# Antibody Fv mutations against L-dopachrome isomerase

The target is L-dopachrome isomerase from Aphidomorpha: MPTLSITTNLPKYKIPSTFLADASKLVSQVLQTPELYIAVRIKAGQQMFWYNNESLCALGNLTGTGNFGIDENKHYASIIYDFIEKQLGIPQDKFYLSFVEQKPSNIGVRGTTLEEIIQ

The starting Fv, with heavy (HC) and light (LC) chains each numbered sequentially: VH: QVQLVQSGAEVKKPGASVKVSCKASGYTNPYAYDHWVRQAPGQGLEWMGRISLYDGKTKYAPRLQDRVTMTRDTSTSTVYMELSSLRSEDTAVYYCARTYWFGMKYWGQGTTVTVSS VL: DVVMTQSPLSLPVTLGQPASISCKSSQSLLSSHGITYLNWFQQRPGQSPRRLIYWDSLRDSGVPDRFSGSGSGTDFTLKISRVEAEDVGVYYCMQRLQKPHTFGQGTRLEIK

The two are predicted to dock like this:
């Protein structure tokens, strides 16, 4: 069950109305996973400090199972960084993205684990 | 997204063993399960067992557990099914299948194994 | 072992007409978490099986909406609202709640 979570000090009213729908499609394409299994969120208007100031920035997590290797993550980063810059205006040097690979036994879904479901 | 390509057809005598390979290409998930299912001529489907791609743990159908061995080679993205002490009733098409979410989604093309004297 | 019983075993159908295939399990396939461990497969002549339905009622990607699955813990139905020529083949239900996983005997769908 892949997720993308974004936290930013960008005000809520500046988030495009289509942002979450577009992010869901992007994650689906990037991870080659149907949107049915994807959840996305954005926390806008947050108090954030980057290095020495409170200028525009974001933090992100891409979480899921599957192939989170060195080359794969570079590819995912290039796509997601471009998307965040184009959609939110956040410069690529003001965005940190964490890649979080989880075992299916560490993912709860529908009251049980993903490992039980996928066998 | 994932393609499973199996080794070619085999003809064996009773008492011999057969080892069928199943190589994956495309997007791979290290936490998936590979299953083996066979189909005797004109018959239905029989589940033989499965192997975890992550830790190599196996579960076999009780009818076959004394004769079947499944292994994996993570470096080549290949799983193997070996059936020993072959009998004429083991004549079948053998399929590998990989899980995606709620069961077997991706299937190999099948490998015909013929056991005859 | 969980026994899966399909009916009918042979199903001749006129093109454009509906078809219905029954599958009954010897015990409930519904888990305490609300997951039903029943899949439907289609095997066209000379081909590998293809997953149609999972979770007893959810269509796999690329499966036409004329296919639908339904059921209760032990009684399941696969329906084709309008049979097309490409639907010829054998249909299997399979339980995956317990190992060994077990299939129904298959239902051969043919065009009259």
């Amino acid at each position: 069950m892949p997720t993308l979570s974004i936290t930013t000090n960008l005000p809520k009213y500046k988030i495009p109305s289509t942002f979450l729908a577009d992010a869901s499609k992007l994650v689906s394409q990037v991870l080659q996973t149907p949107e049915l299994y994807i959840a996305v969120r954005i926390k806008a208007g947050q108090q954030m400090f980057w290095y020495n100031n409170e200028s525009l920035c974001a933090l992100g997590n891409l979480t899921g199972t599957g192939n989170f290797g060195i080359d794969e993550n570079k590819h995912y980063a290039s796509i997601i960084y471009d998307f965040i810059e184009k959609q939110l205006g956040i410069p690529q040097d003001k965005f940190y993205l964490s890649f979080v690979e989880q075992k299916p036994s560490n993912i709860g879904v529908r009251g049980t684990t993903l490992e039980e479901i996928i066998q | 997204q994932v393609q499973l390509v199996q080794s070619g057809a085999e003809v064996k005598k009773p008492g011999a063993s057969v080892k069928v390979s199943c190589k994956a290409s495309g997007y791979t998930n290290p936490y998936a399960y590979d299953h083996w299912v066979r189909q005797a001529p004109g018959q239905g489907l029989e589940w033989m067992g499965r192997i975890s791609l992550y830790d190599g743990k196996t579960k076999y159908a009780p009818r076959l557990q004394d004769r079947v061995t499944m292994t994996r080679d993570t470096s080549t993205s290949t799983v193997y099914m070996e059936l020993s002490s072959l009998r004429s009733e083991d004549t079948a098409v053998y399929y590998c299948a990989r899980t995606y979410w709620f069961g077997m989604k991706y299937w190999g093309q099948g490998t015909t194994v013929t056991v005859s004297s | 072992d969980v026994v899966m019983t399909q009916s009918p075993l042979s199903l001749p159908v006129t093109l454009g007409q509906p078809a219905s295939i029954s599958c009954k399990s010897s015990q409930s396939l519904l888990s305490s978490h609300g997951i039903t461990y029943l899949n439907w497969f289609q095997q066209r002549p000379g081909q590998s099986p293809r997953r149609l339905i999972y979770w007893d009622s959810l269509r796999d990607s690329g499966v036409p909406d004329r296919f639908s699955g339904s059921g209760s813990g032990t009684d399941f139905t696969l329906k084709i609202s309008r049979v097309e020529a490409e639907d010829v083949g054998v249909y299997y239900c399979m339980q995956r709640l317990q190992k060994p996983h077990t299939f129904g005997q298959g239902t051969r769908l043919e065009i009259k």

All structures and outcomes described here are computed predictions, plausible but not verified by measurement.

## LC His33Glu and LC Trp55Asn

Combining LC His33Glu with LC Trp55Asn is expected to hurt, so the starting design remains the reference. There, the histidine hydrogen-bonds to the backbone of target Gly111 and rests against Thr112, while the tryptophan lies against target Arg110. The candidate cannot be placed reliably, so its contacts cannot tell us which mutation is responsible.

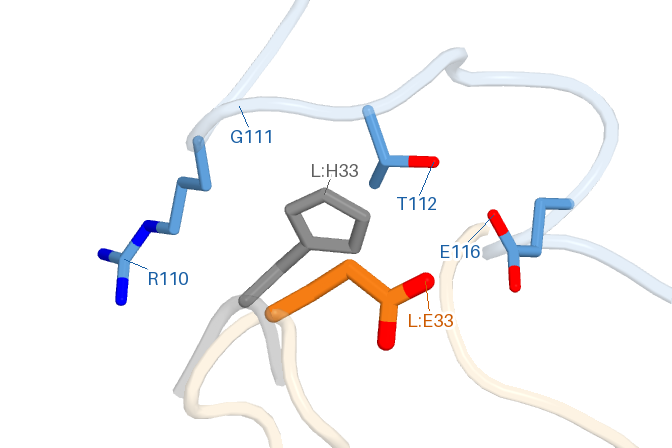
LC His33Glu overlaid on the reference pose, with the old side chain gray, the new one orange, and target Arg110, Gly111, Thr112 and Glu116 blue. Each close-up shows one of several predicted models, with close polar atoms joined by dashes; only those that persist from model to model count as bonds in the text.

## HC Trp101Leu and LC His33Asn

HC Trp101Leu with LC His33Asn is predicted to be neutral, and the reference stays. Leucine keeps the tryptophan's contact with target Tyr37 but trades Met1 and Leu114 for Pro34. Asparagine loses the bond to target Gly111 and only brushes nearby residues. Either both effects are small or they offset each other.

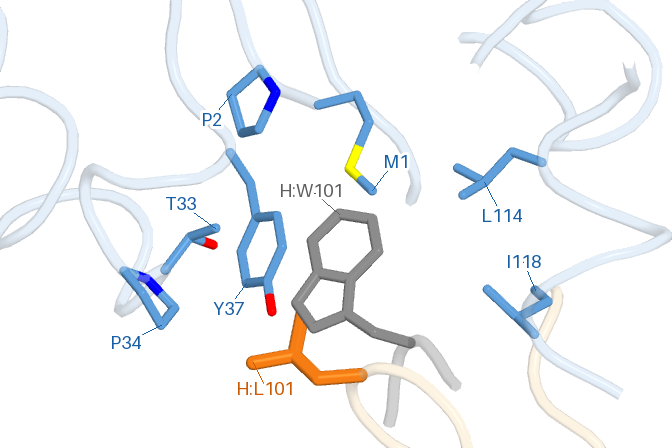
HC Trp101Leu among target Met1, Pro34, Tyr37 and Leu114.

## HC Tyr31Lys and HC Phe102Tyr

The pair HC Tyr31Lys and HC Phe102Tyr is predicted to be tolerated, without displacing the reference. HC Tyr31 hydrogen-bonds to target Glu101 and lies along Lys103 and Pro104. Lysine instead makes a salt bridge to Glu101 and a backbone bond to target Thr65, which may compensate for the lost ring. Either aromatic residue at HC 102 contacts target Ile117.

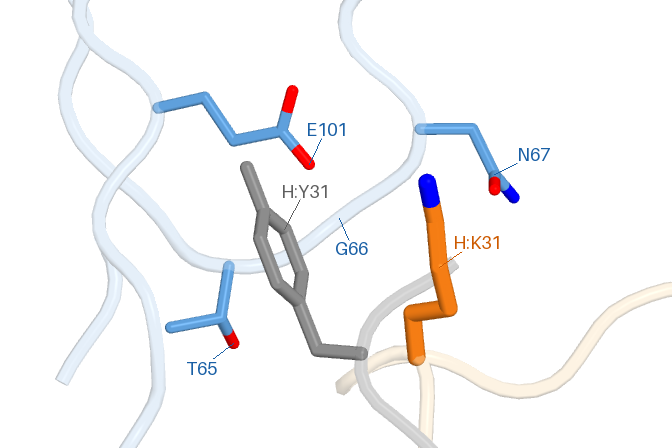
HC Tyr31Lys near target Thr65, Asn67 and Glu101, with the old binder overlaid on the new pose.

## HC Pro30Lys and LC His33Asn

Together, HC Pro30Lys and LC His33Asn are predicted to boost binding, and this candidate becomes the reference. Proline simply rests on target Gly66, whereas lysine forms a salt bridge with target Glu101 and bonds through its backbone to Asn67. The LC asparagine keeps target Thr112 but gives up Gly111. The new charge pair is the likelier source of the gain, though it is not tested alone.

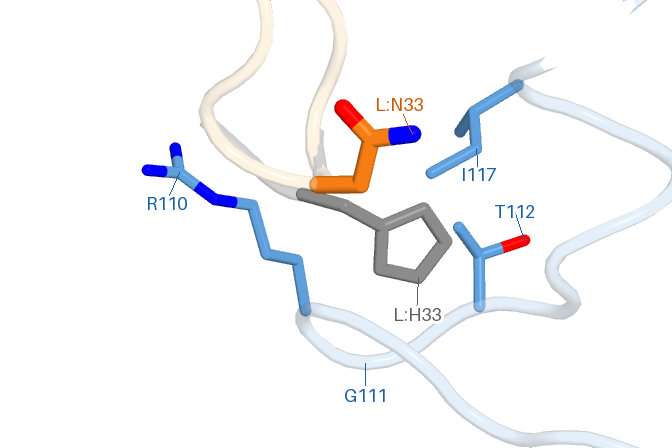
LC His33Asn beside target Arg110, Gly111, Thr112 and Ile117.

## HC Tyr33Trp and LC Tyr37Phe

A neutral result is predicted for HC Tyr33Trp with LC Tyr37Phe, and neither is kept. The larger HC ring adds target Glu115 to its contacts with Ile118 and Gln119, while LC 37 stays marginal with or without its hydroxyl. LC Lys99 loses its hydrogen bond to target Gln119, perhaps cancelling the extra packing.

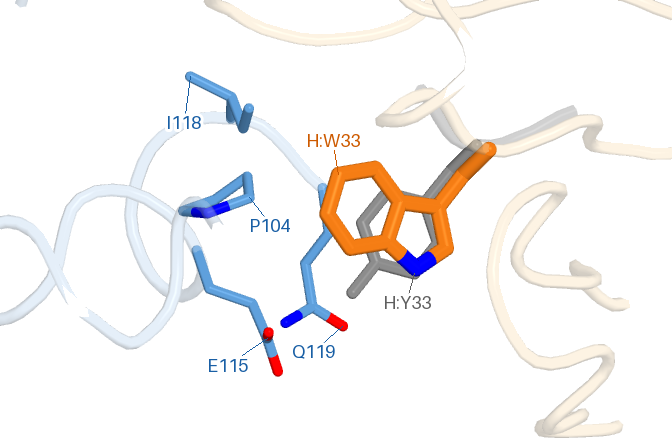
HC Tyr33Trp with target Pro104, Glu115, Ile118 and Gln119.

## HC Lys30Phe and LC Tyr54Leu

HC Lys30Phe plus LC Tyr54Leu is expected to reduce affinity, so the reference stands. Phenylalanine loses the lysine's links to target Glu101 and Asn67 and finds no stable partner. Leucine lacks the hydroxyl to maintain the hydrogen bond from LC Tyr54 to target Tyr37. Both mutations remove polar interactions, and either could explain the decline.

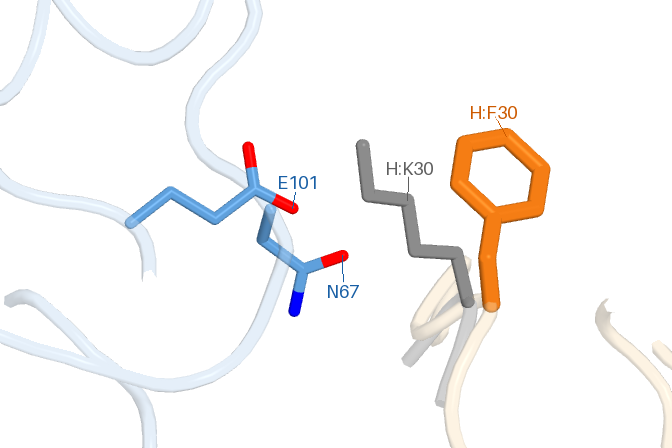
HC Lys30Phe near target Asn67 and Glu101.

## HC Tyr27Ser and LC Gly34Gln

The candidate carrying HC Tyr27Ser and LC Gly34Gln is predicted to be neutral and is set aside. Serine gives up the tyrosine's packing against target Leu31 and Gln32 and its hydrogen bond to Tyr76. Glutamine, like glycine, only grazes target Arg110. The contacts do not explain why losing the ring costs so little.

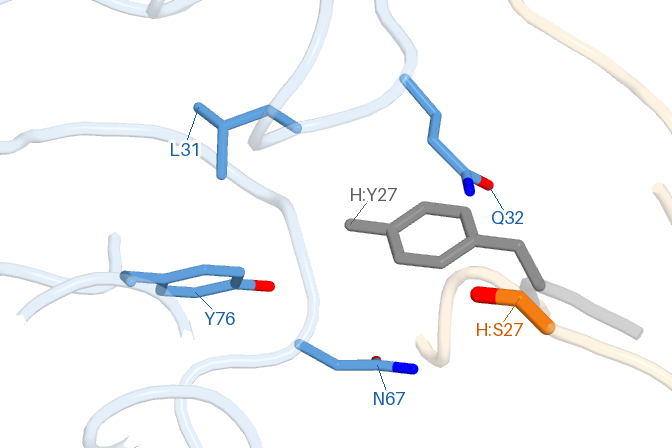
HC Tyr27Ser with target Leu31, Gln32, Asn67 and Tyr76.

## HC Tyr33Trp and LC Gly34Thr

Paired with LC Gly34Thr, HC Tyr33Trp is predicted to be tolerated, leaving the reference unchanged. Threonine gains a hydrogen bond to target Arg110, while tryptophan keeps target Gln119 but loses Ile118. The bond from LC Lys99 to Gln119 disappears in both candidates with this tryptophan, which suggests a recurring cost.

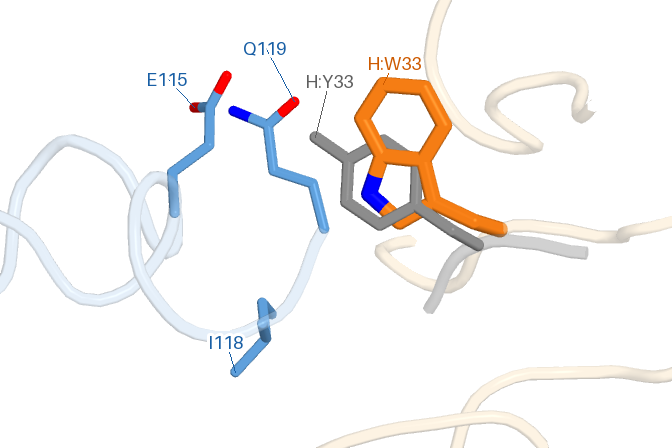
HC Tyr33Trp beside target Glu115, Ile118 and Gln119.

## HC Thr28Asn and HC Tyr54Trp

Little change in affinity is expected from HC Thr28Asn with HC Tyr54Trp, and neither is carried forward. HC 28 bonds to target Asn67 through its backbone, which either residue can supply. At HC 54, the ring moves from target Lys103 to Pro104 and Glu115, apparently an even exchange.

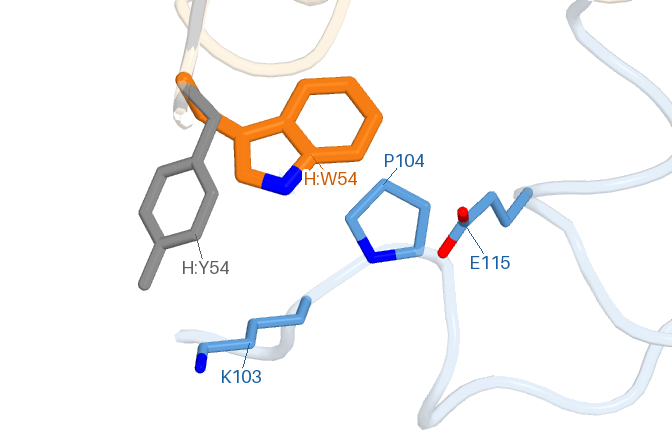
HC Tyr54Trp with target Lys103, Pro104 and Glu115.

## HC Thr99Gln and LC Arg96Ser

HC Thr99Gln with LC Arg96Ser is predicted to be strongly beneficial, and both enter the reference. The longer glutamine settles against target Ile118, which threonine scarcely reaches. Serine surrenders the arginine's hydrogen bonds to the backbone of target Ile117 and Gln119. Elsewhere, HC Trp101 gains target Thr65, HC Lys30 adds packing against target Glu101, and HC Arg50 shifts its bond to the backbone of target Gln119. Removing the bulky arginine may let the interface seat better, but the two contributions cannot be separated.

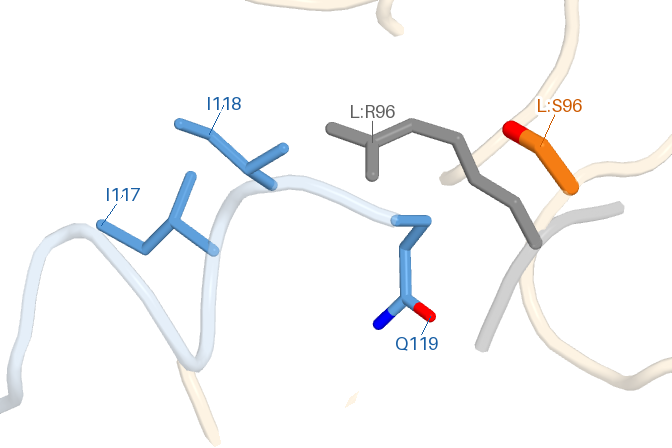
LC Arg96Ser near target Ile117, Ile118 and Gln119.

## HC Asn29Phe and HC Trp101Leu

Introducing HC Asn29Phe and HC Trp101Leu is predicted to diminish binding sharply, so the reference holds. The tryptophan now nestles among target Met1, Pro2, Thr33, Tyr37 and Thr65, whereas leucine makes only glancing contacts. Phenylalanine reaches target Gln32, but HC Tyr100 loses its bond to that residue's backbone. Leucine was tolerated in an earlier pairing, so the difference may lie in the partner mutation or in a site that now depends more on the indole.

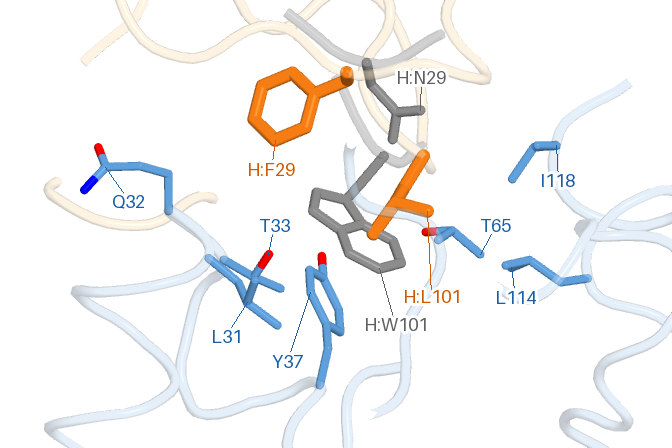
HC Trp101Leu and HC Asn29Phe with target Gln32, Thr33, Tyr37 and Thr65.

## HC Tyr31Glu and LC Gly34Trp

HC Tyr31Glu and LC Gly34Trp together are predicted to be severely damaging and are dropped. No dependable pose emerges, so any explanation is tentative. The tyrosine bonds to target Glu101 and lies along the stretch through Pro104. Glutamate would put like charges together, where lysine earlier offered a complementary one. Tryptophan might also crowd target Arg110, although glutamine and threonine fit at LC 34.

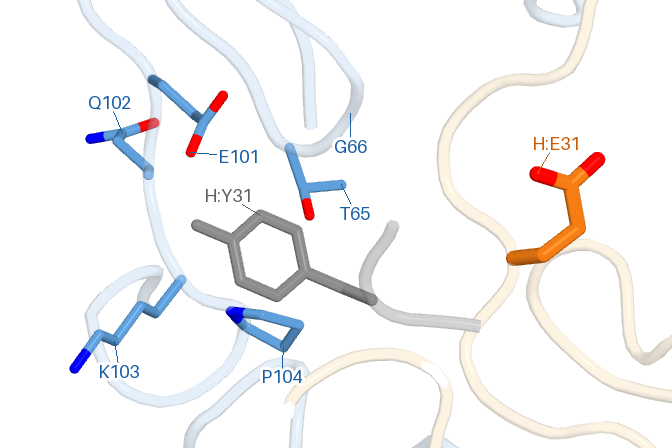
HC Tyr31Glu overlaid on the reference pose, near target Glu101, Gln102, Lys103 and Pro104.

## HC Gln99Glu and HC Trp101Asp

The combination of HC Gln99Glu and HC Trp101Asp is expected to reduce affinity greatly, and is not retained. Glutamate still meets target Ile118, but aspartate exchanges the indole's broad footprint for target Pro34. Lost packing and the cost of desolvating carboxylates against a largely nonpolar surface probably both contribute.

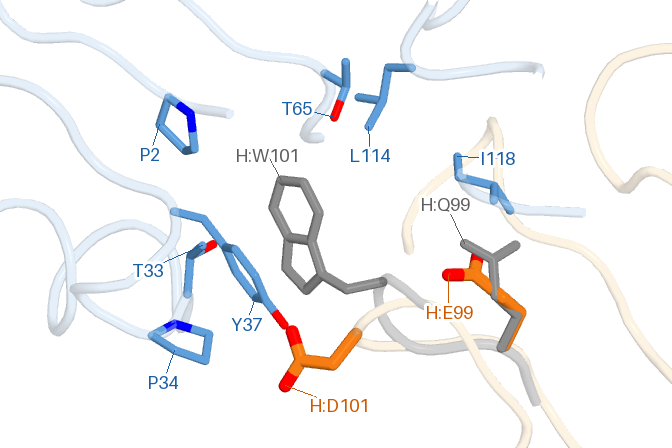
HC Trp101Asp and HC Gln99Glu among target Pro2, Pro34, Tyr37 and Ile118.

## HC Trp101Leu and LC His101Tyr

Alongside LC His101Tyr, HC Trp101Leu is predicted to be deleterious, and the reference is kept. Of the tryptophan's partners, leucine retains only target Tyr37, and neighbouring HC Tyr100 comes away from target Pro34. Histidine and tyrosine at LC 101 both just skim target Gln119, so the HC mutation is the more plausible cause.

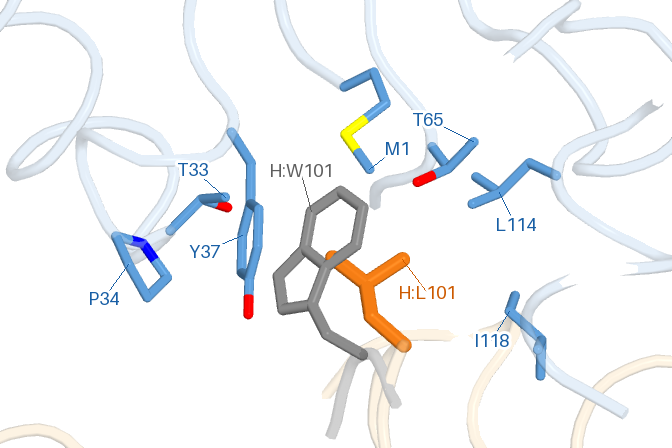
HC Trp101Leu with target Met1, Thr33, Pro34, Tyr37 and Thr65.

## HC Tyr100Asn and LC His101Thr

HC Tyr100Asn with LC His101Thr is expected to hurt, so neither is adopted. The tyrosine rests on target Pro34 and hydrogen-bonds to the Gln32 backbone, and asparagine does neither. HC Trp101 also loses target Tyr37, suggesting that the tyrosine helps position the loop. Threonine forfeits the histidine's faint contact with target Gln119.

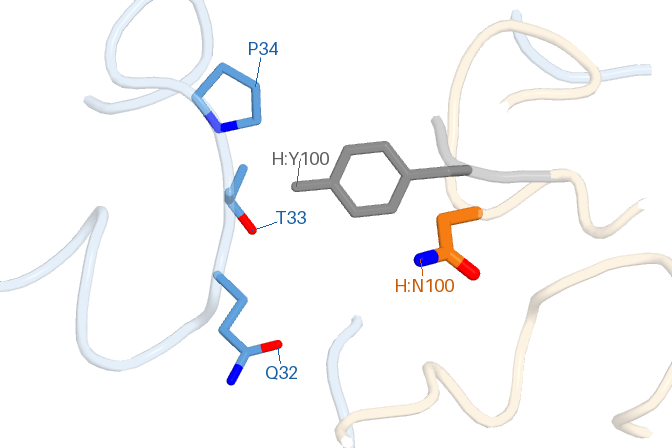
HC Tyr100Asn beside target Gln32, Thr33 and Pro34.

## HC Arg50Lys and LC Tyr37Asn

With HC Arg50Lys and LC Tyr37Asn, binding is predicted to diminish, and the reference stays. Lysine preserves the charge but not the hydrogen bond to the backbone of target Gln119. Asparagine loses the tyrosine's bond to the target Ile117 backbone and its packing against Gln119. Both replacements may be too short to hold this end of the target.

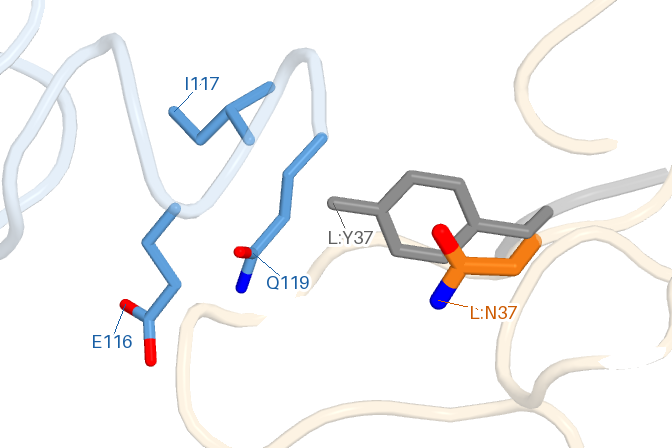
LC Tyr37Asn near target Glu116, Ile117 and Gln119.

## HC Phe102Ile and LC Ile35Glu

HC Phe102Ile plus LC Ile35Glu is predicted to be highly damaging and is not kept. Phenylalanine sits among target Met1, Tyr37, Leu114, Ile117 and Ile118, of which isoleucine retains only Ile118. Glutamate gains a salt bridge to target Arg110 but gives up Ile117, and HC Tyr100 loses target Gln32 and Pro34. The charge pair apparently cannot repay so much lost packing.

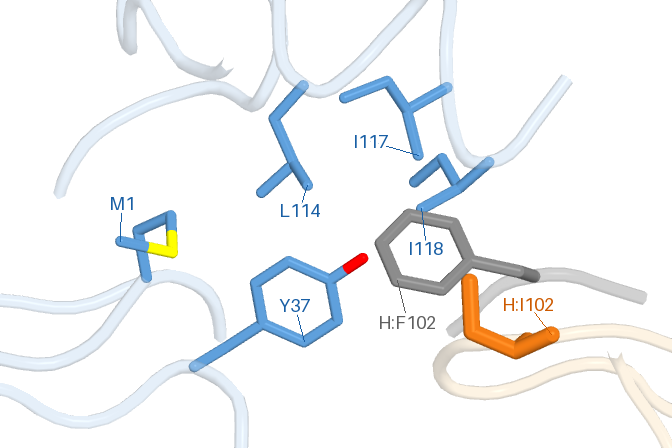
HC Phe102Ile among target Met1, Tyr37, Leu114, Ile117 and Ile118.

## HC Pro30Lys, HC Thr99Gln, LC His33Asn and LC Arg96Ser

The best design overall carries these four mutations, which together are expected to enhance affinity greatly over the start. Its interface is modelled with moderate confidence, and in it LC Asn33 hydrogen-bonds to target Glu116.

Its sequence is: VH: QVQLVQSGAEVKKPGASVKVSCKASGYTNKYAYDHWVRQAPGQGLEWMGRISLYDGKTKYAPRLQDRVTMTRDTSTSTVYMELSSLRSEDTAVYYCARQYWFGMKYWGQGTTVTVSS VL: DVVMTQSPLSLPVTLGQPASISCKSSQSLLSSNGITYLNWFQQRPGQSPRRLIYWDSLRDSGVPDRFSGSGSGTDFTLKISRVEAEDVGVYYCMQSLQKPHTFGQGTRLEIK

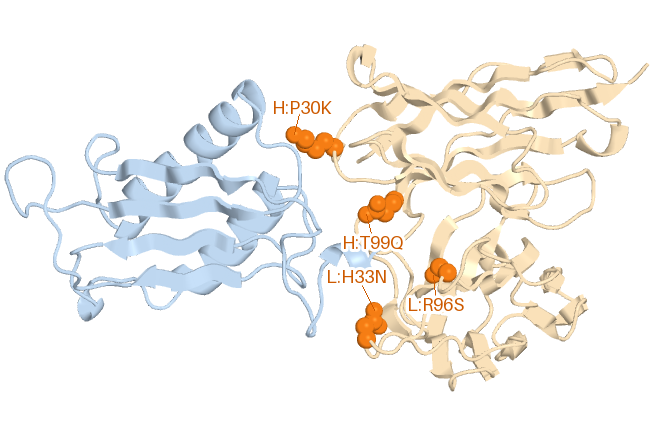
The whole final complex, with the target pale blue, the binder pale orange and the mutated side chains as orange spheres.

## What the target wants from a binder

The predictions favor an aromatic HC CDR3 against the largely nonpolar surface around target Met1, Pro34, Tyr37, Leu114, Ile117 and Ile118. HC Tyr100, Trp101 and Phe102 form this core, flanked by HC Gln99 and LC Ile35. Once HC Gln99 and LC Ser96 are present, every candidate that removes one of these rings fares worse.

Near target Glu101, they favor a positive charge at HC 30 and a hydrogen-bond donor, tyrosine or possibly lysine, at HC 31. They also favor side chains with the reach to make specific hydrogen bonds: HC Arg50 and LC Tyr37 to the backbone of target Gln119 and Ile117, and LC Tyr54 to target Tyr37. At LC 96, however, a small serine is preferred when paired with HC Gln99. HC 27, 28, 33 and 54 appear more permissive.

The changes to avoid are smaller side chains in the aromatic core, acidic ones facing target Glu101 or the nonpolar surface, and loss of those polar anchors. Because every candidate pairs two mutations, each single-position preference remains an inference.